We begin with a 72-residue helical minibinder, which sat with its second and third helices against a YdaS family helix-turn-helix protein from Sutterella. The target sequence may be just one domain of that protein.

The target: MTRTTCKLNPVQMAIQAAGGRKKLAESLTPPITRQAVELWLHNGEVPPRRVAEVSRLTGIPKHLLSPLFKKDS

The starting design: PSPEVRRLLRLAWRLIVERGGASPRDRRRVRRMIDEIIALPPPDPKAELELLGEIIPSPRDRRRFEREVARL

Folding the sequences together gives this model.
Amino acid sequence: MTRTTCKLNPVQMAIQAAGGRKKLAESLTPPITRQAVELWLHNGEVPPRRVAEVSRLTGIPKHLLSPLFKKDS
Amino acid sequence: PSPEVRRLLRLAWRLIVERGGASPRDRRRVRRMIDEIIALPPPDPKAELELLGEIIPSPRDRRRFEREVARL
């Protein structure tokens, strides 16, 4: 919990959890480019087709990575 | 993609968007996913269909869809 008001960017969270932009990009199958990571950052969401994989890699729940995924009730 | 895969993509659309009440933004996200699968079919279409199933809001509809995918 921070004192500052800033928007959480789930891609920044994923980058930090993976150990950096390059590490995130290399850890996916197939690997993605740095440009793709920057596009995800700009969009502020992980593409839905990669959400399960990123969640597995980082431990971040899917619903935090993409708005398509809801918390299970 | 095969006719069976196309049928399941249409079923996913129906269960997520038409019956699931997807917001306008979520509708566009799902449409993009489906269009990408059709335009560049993946080597493992079953995995992509399973991912779409996770988005289905109704647990009953999701189980129905998952059974259909398992039969591929």

The structures and binding effects you will see all came from computer prediction, not from experiments.

Binder residues D26, R29, V30 and I55 gathered around the target's L68, while M33 lay against its P48 and R49, and L51 against its R49 and F69. Salt bridges joined binder D26 to target K70, R29 to E45, E36 and E48 to R49, and E54 to K62.

The first variant was E54G/I55M, in helix 3, where E54 paired with the target's K62 and I55 touched its L68 and F69. It was predicted to bind far worse and could not be placed reliably. Glycine removes the charge and tends to loosen a helix, but either mutation could have been responsible.

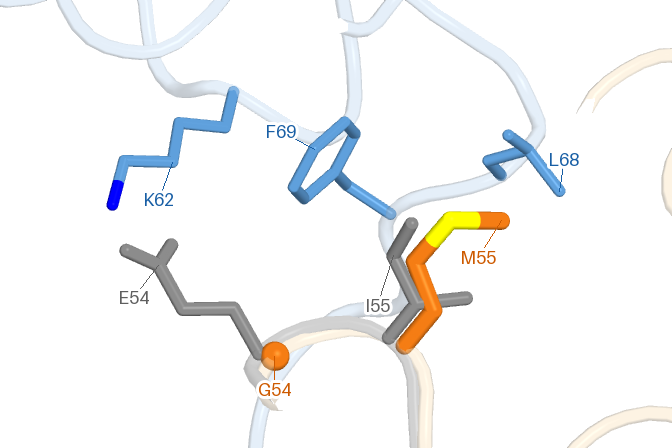
E54G/I55M overlaid on the earlier pose near target K62, L68 and F69, with old side chains gray, new ones orange and target residues blue. Only one of the repeated predictions is pictured each time, with dashes for its possible hydrogen bonds; a bond that most other predictions lack is treated as absent in the text.

E36L/E54R replaced the acids that bridged to the target's R49 and K62. Computed binding fell sharply, and no clear pose emerged. Leucine cannot form a salt bridge, and an arginine facing a lysine would probably be repelled.

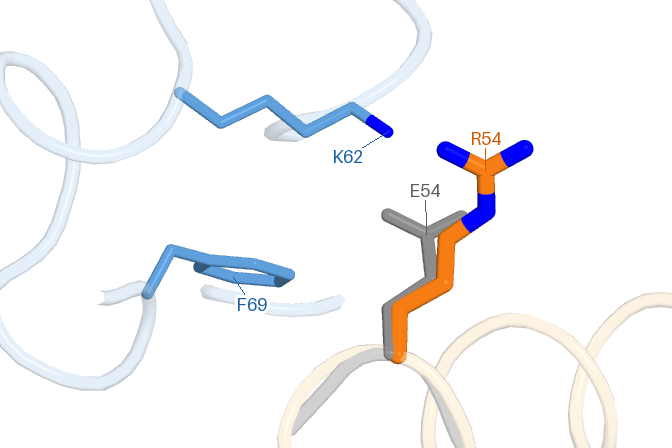
E54R overlaid on the earlier pose, with target K62 and F69.

L40S changed a loop leucine that had no consistent contact with the target. This variant ranked about the same and was not kept. The serine only grazed the target's R49, apparently too lightly to matter.

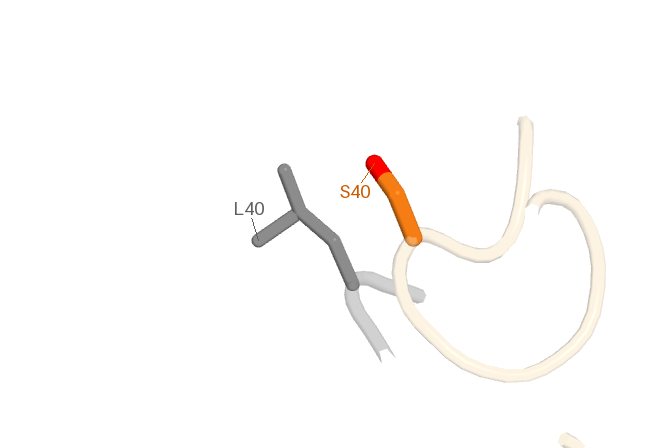
L40S, with no target residue near enough to draw.

Then came E54G alone, removing the partner of the target's K62. It was expected to be a much weaker binder, with no dependable pose. So this mutation was sufficient for a large predicted loss, perhaps through both the missing charge and a floppier helix.

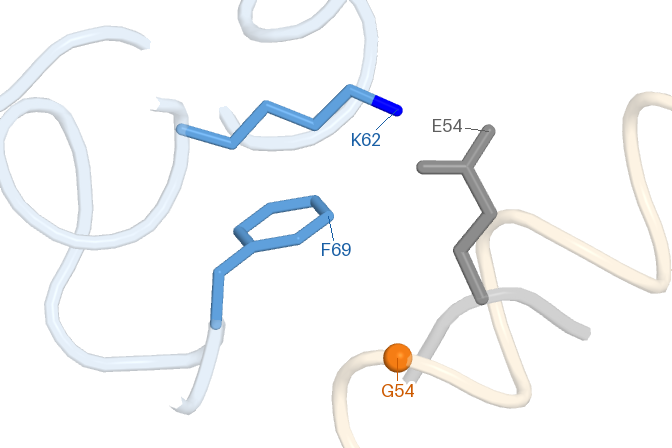
E54G beside target K62 and F69.

E36D/P42S shortened the helix 2 acid that bridged to the target's R49 and replaced a loop proline that brushed the same arginine. The pair was predicted to bind better and became the running best. D36 gave up the salt bridge but rested against R49 and made a hydrogen bond to it involving the backbone, as did binder L40. S42 still only brushed it. A closer fit around the arginine may explain the gain, though neither mutation was tested alone.

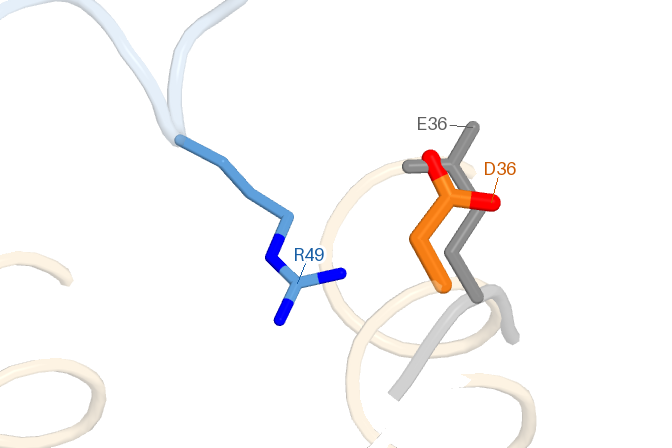
E36D beside target R49.

D26Y/R29V altered two helix 2 residues that touched the target's L68. D26 also paired with K70, while R29 paired with E45 and lay along P67. The variant ranked far lower and had no trustworthy pose. Losing both charges was a plausible cause, and valine also suits a helix poorly.

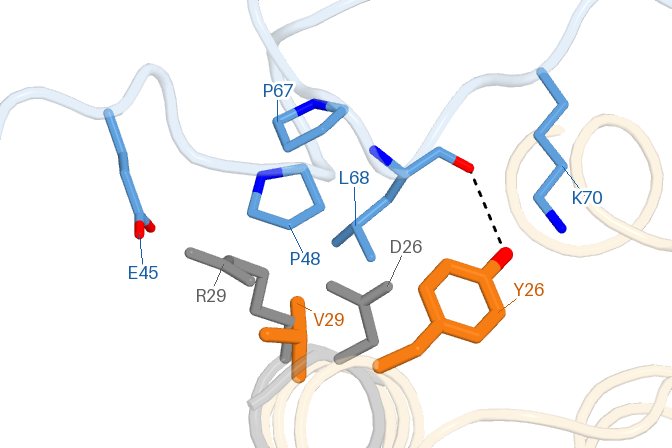
D26Y/R29V among target E45, P48, P67, L68 and K70.

I55A trimmed the isoleucine lying against the target's L68 and F69. Computed binding went up, making this the running best. Alanine still reached both residues, binder L51 shifted from the target's R49 to its K62, and binder E48 settled against R49. The small, helix-friendly side chain probably let helix 3 seat more comfortably.

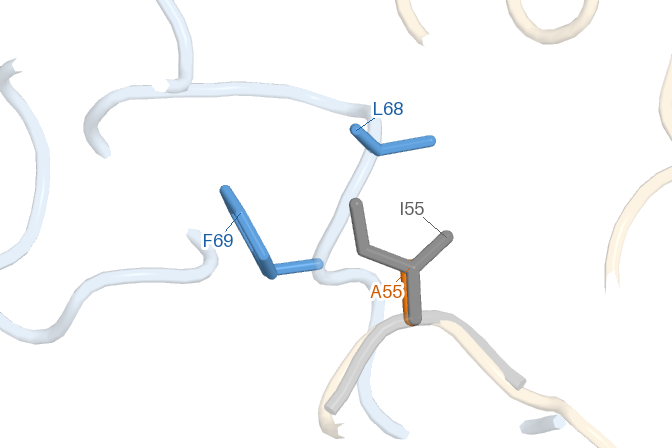
I55A beside target L68 and F69.

In D26H/E54A, the aspartate had been touching the target's L68, and the glutamate lay against F69 as well as bridging to K62. The pair was expected to hurt badly, and its placement was uncertain. Alanine suits a helix, so the missing glutamate contacts were a likelier cause than flexibility, although H26 may have contributed.

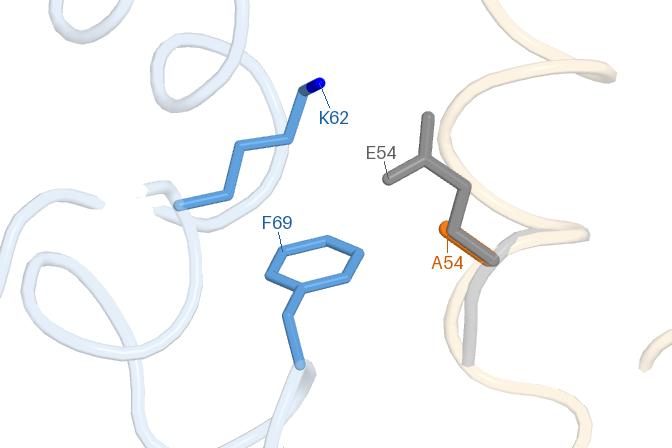
E54A overlaid on the earlier pose, with target K62 and F69.

M33Q swapped the methionine covering the target's P48 and R49 for a polar residue of similar length. It was predicted to bind much worse, with no convincing pose. The proline ring and the arginine's carbon stem probably favored a greasy neighbor over an amide.

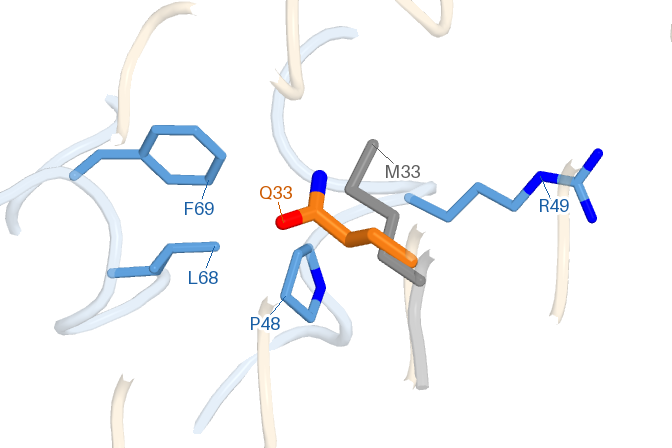
M33Q overlaid on the earlier pose, with target P48, R49, L68 and F69.

E54D took one carbon out of the acid that met the target's K62 and F69. It ranked far lower. Yet aspartate kept those contacts, salt bridge included, while binder L51 slid from K62 back to R49. The contacts alone hardly explain so large a drop, but the shorter reach may have pulled helix 3 out of its preferred position.

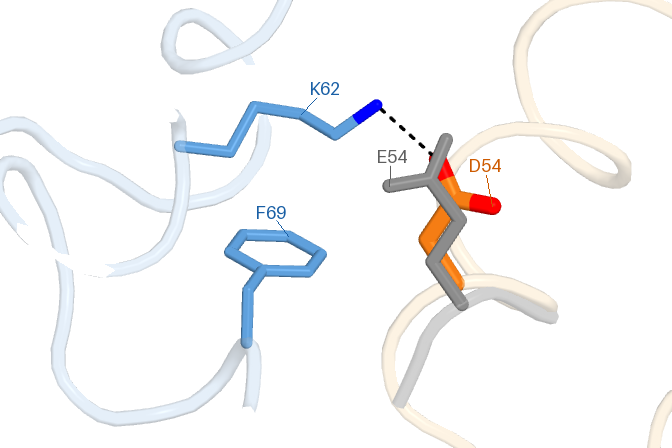
E54D beside target K62 and F69.

D26A/P57A removed the aspartate beside the target's L68 and a loop proline with no lasting target contact. Computed binding dropped steeply, and the pose was unresolved. The loss could have arisen at the interface or from a looser loop.

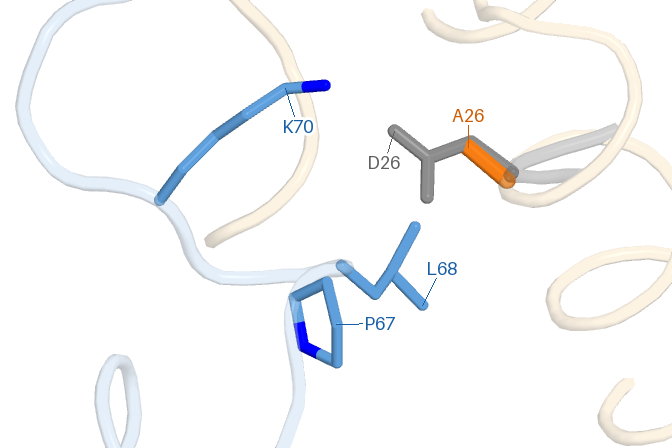
D26A overlaid on the earlier pose, with target P67, L68 and K70.

R32A/L40S replaced a helix 2 arginine that had no regular target contact, along with the leucine now hydrogen-bonded to the target's R49. This was expected to be a stronger binder, and it took over as the running best. S40 kept the backbone hydrogen bond, A32 stayed clear of the target, and D36 gained a salt bridge to R49. Removing a nearby positive charge may have freed D36 for that pairing. Still, L40S had been tried alone only on a different background, so the credit remained shared.

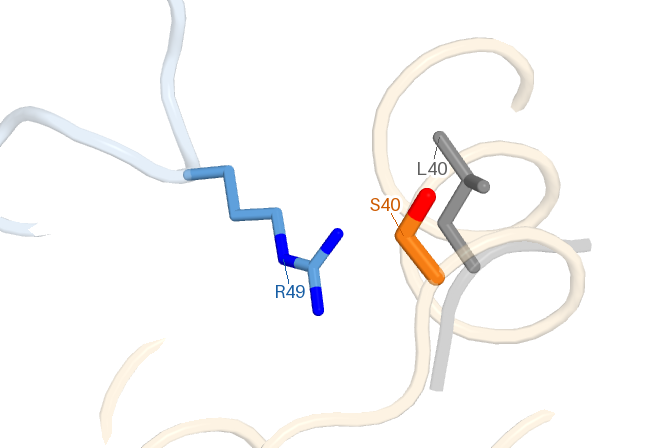
L40S beside target R49.

A55M enlarged the alanine, which by now touched only the target's L68. It was predicted to bind worse. Methionine reached F69 too, but binder E48 no longer lay snugly against R49. As with isoleucine, bulk here may have propped helix 3 away.

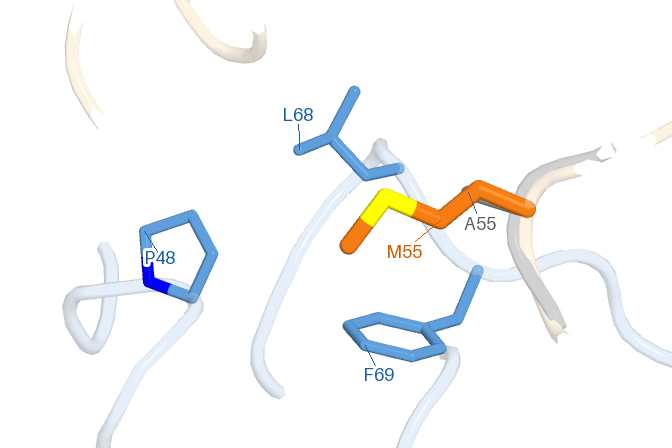
A55M beside target P48, L68 and F69.

R29M/I56E changed the arginine that bridged to the target's E45 and lay over P67 and L68, plus a loop isoleucine without a stable target contact. The variant ranked much lower and could not be positioned with confidence. Methionine offers length without charge, so the lost bridge was one suspect, but E56 might also have disturbed the binder's fold.

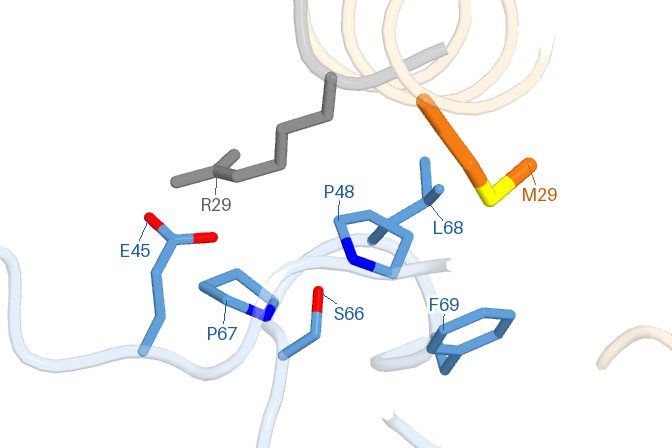
R29M overlaid on the earlier pose, with target E45, P48, S66, P67, L68 and F69.

I37M/S42T involved an isoleucine resting on the target's R49 and the serine that skimmed it. Computed binding went down a long way. Both new residues touched R49 much as before, so the contacts did not explain the result.

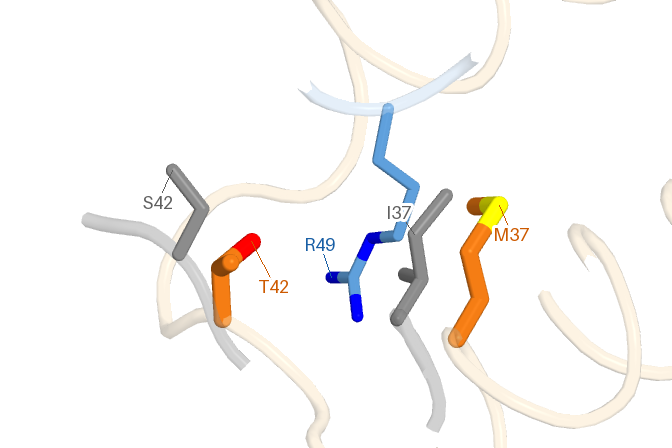
I37M/S42T beside target R49.

D26L/E54G replaced the aspartate at the target's L68 and the glutamate at its K62 and F69. It was expected to be a far weaker binder and had no settled pose. E54G had done as much alone, so this told us little about leucine at 26.

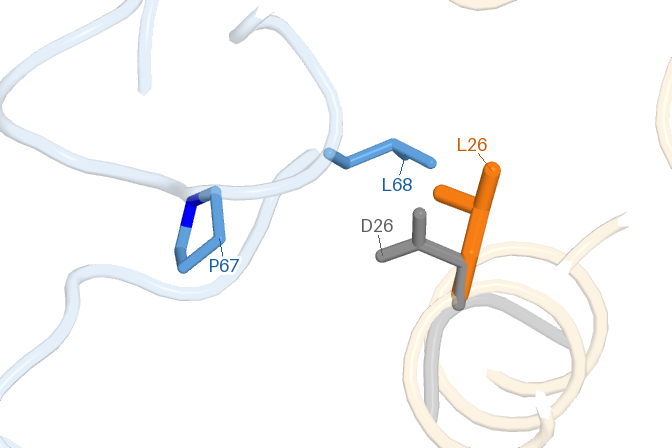
D26L overlaid on the earlier pose, with target P67 and L68.

M33Y/L51F put rings in place of the methionine on the target's P48 and R49 and the leucine on its A52, K62 and F69. The pair was predicted to bind far worse. All those contacts survived, and F51 also reached the target's V51. One or both rings may have been too bulky or rigid for a close fit.

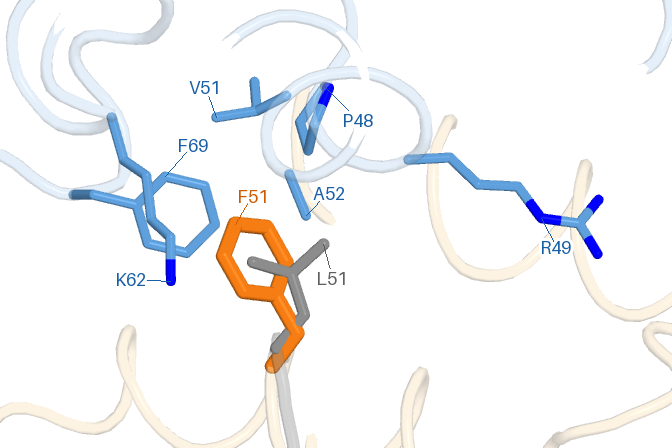
L51F among target P48, R49, V51, A52, K62 and F69.

E48K/R62I reversed the charge of the binder glutamate that lay against and paired with the target's R49, and replaced a helix 4 arginine with no persistent target contact. It ranked far lower, with no reliable pose. Repulsion between lysine and R49 was a likely reason, though the mutations were not separated.

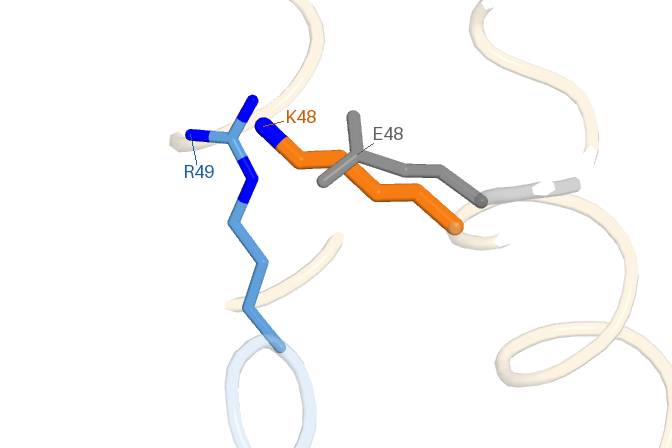
E48K overlaid on the earlier pose, with target R49.

The best design overall therefore carried R32A/E36D/L40S/P42S/I55A. It was predicted to bind far better than the start, with a confidently modelled interface.

Its sequence: PSPEVRRLLRLAWRLIVERGGASPRDRRRVRAMIDDIIASPSPDPKAELELLGEAIPSPRDRRRFEREVARL

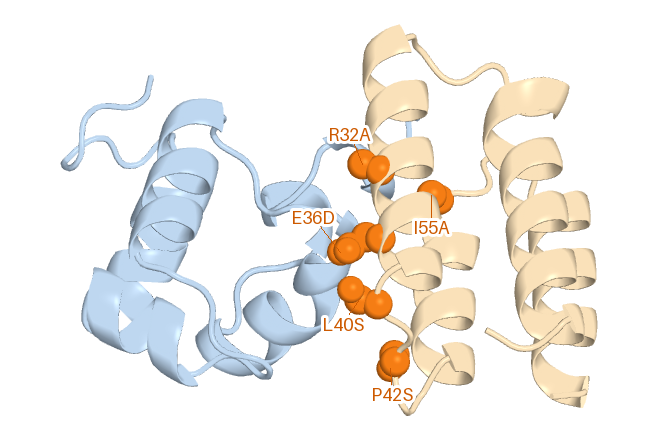
The final complex, with the target pale blue, the binder pale orange and side chains that differ from the start as orange spheres.

So what did this target want from a binder? The predictions favored surrounding its R49 with acids at binder positions 36 and 48, a backbone hydrogen bond from the loop at 40, and hydrophobic support from M33 and I37. Its K62 called specifically for glutamate at 54, with both the charge and the reach. Along its hydrophobic patch, the preferred design placed V30 and a small alanine at 55 against L68, and leucine at 51 against A52 and F69. D26 beside L68 and R29 opposite the target's E45 looked worth keeping, although both were only changed alongside other mutations.

The predictions argued against shortening or removing E54, putting glutamine at 33, or adding bulk at 55. Less certainly, they disfavored positive charges facing R49 or K62, and aromatic rings at 33 and 51 together. Larger side chains that touched more of the target did not bring better predicted binding than smaller ones that fitted.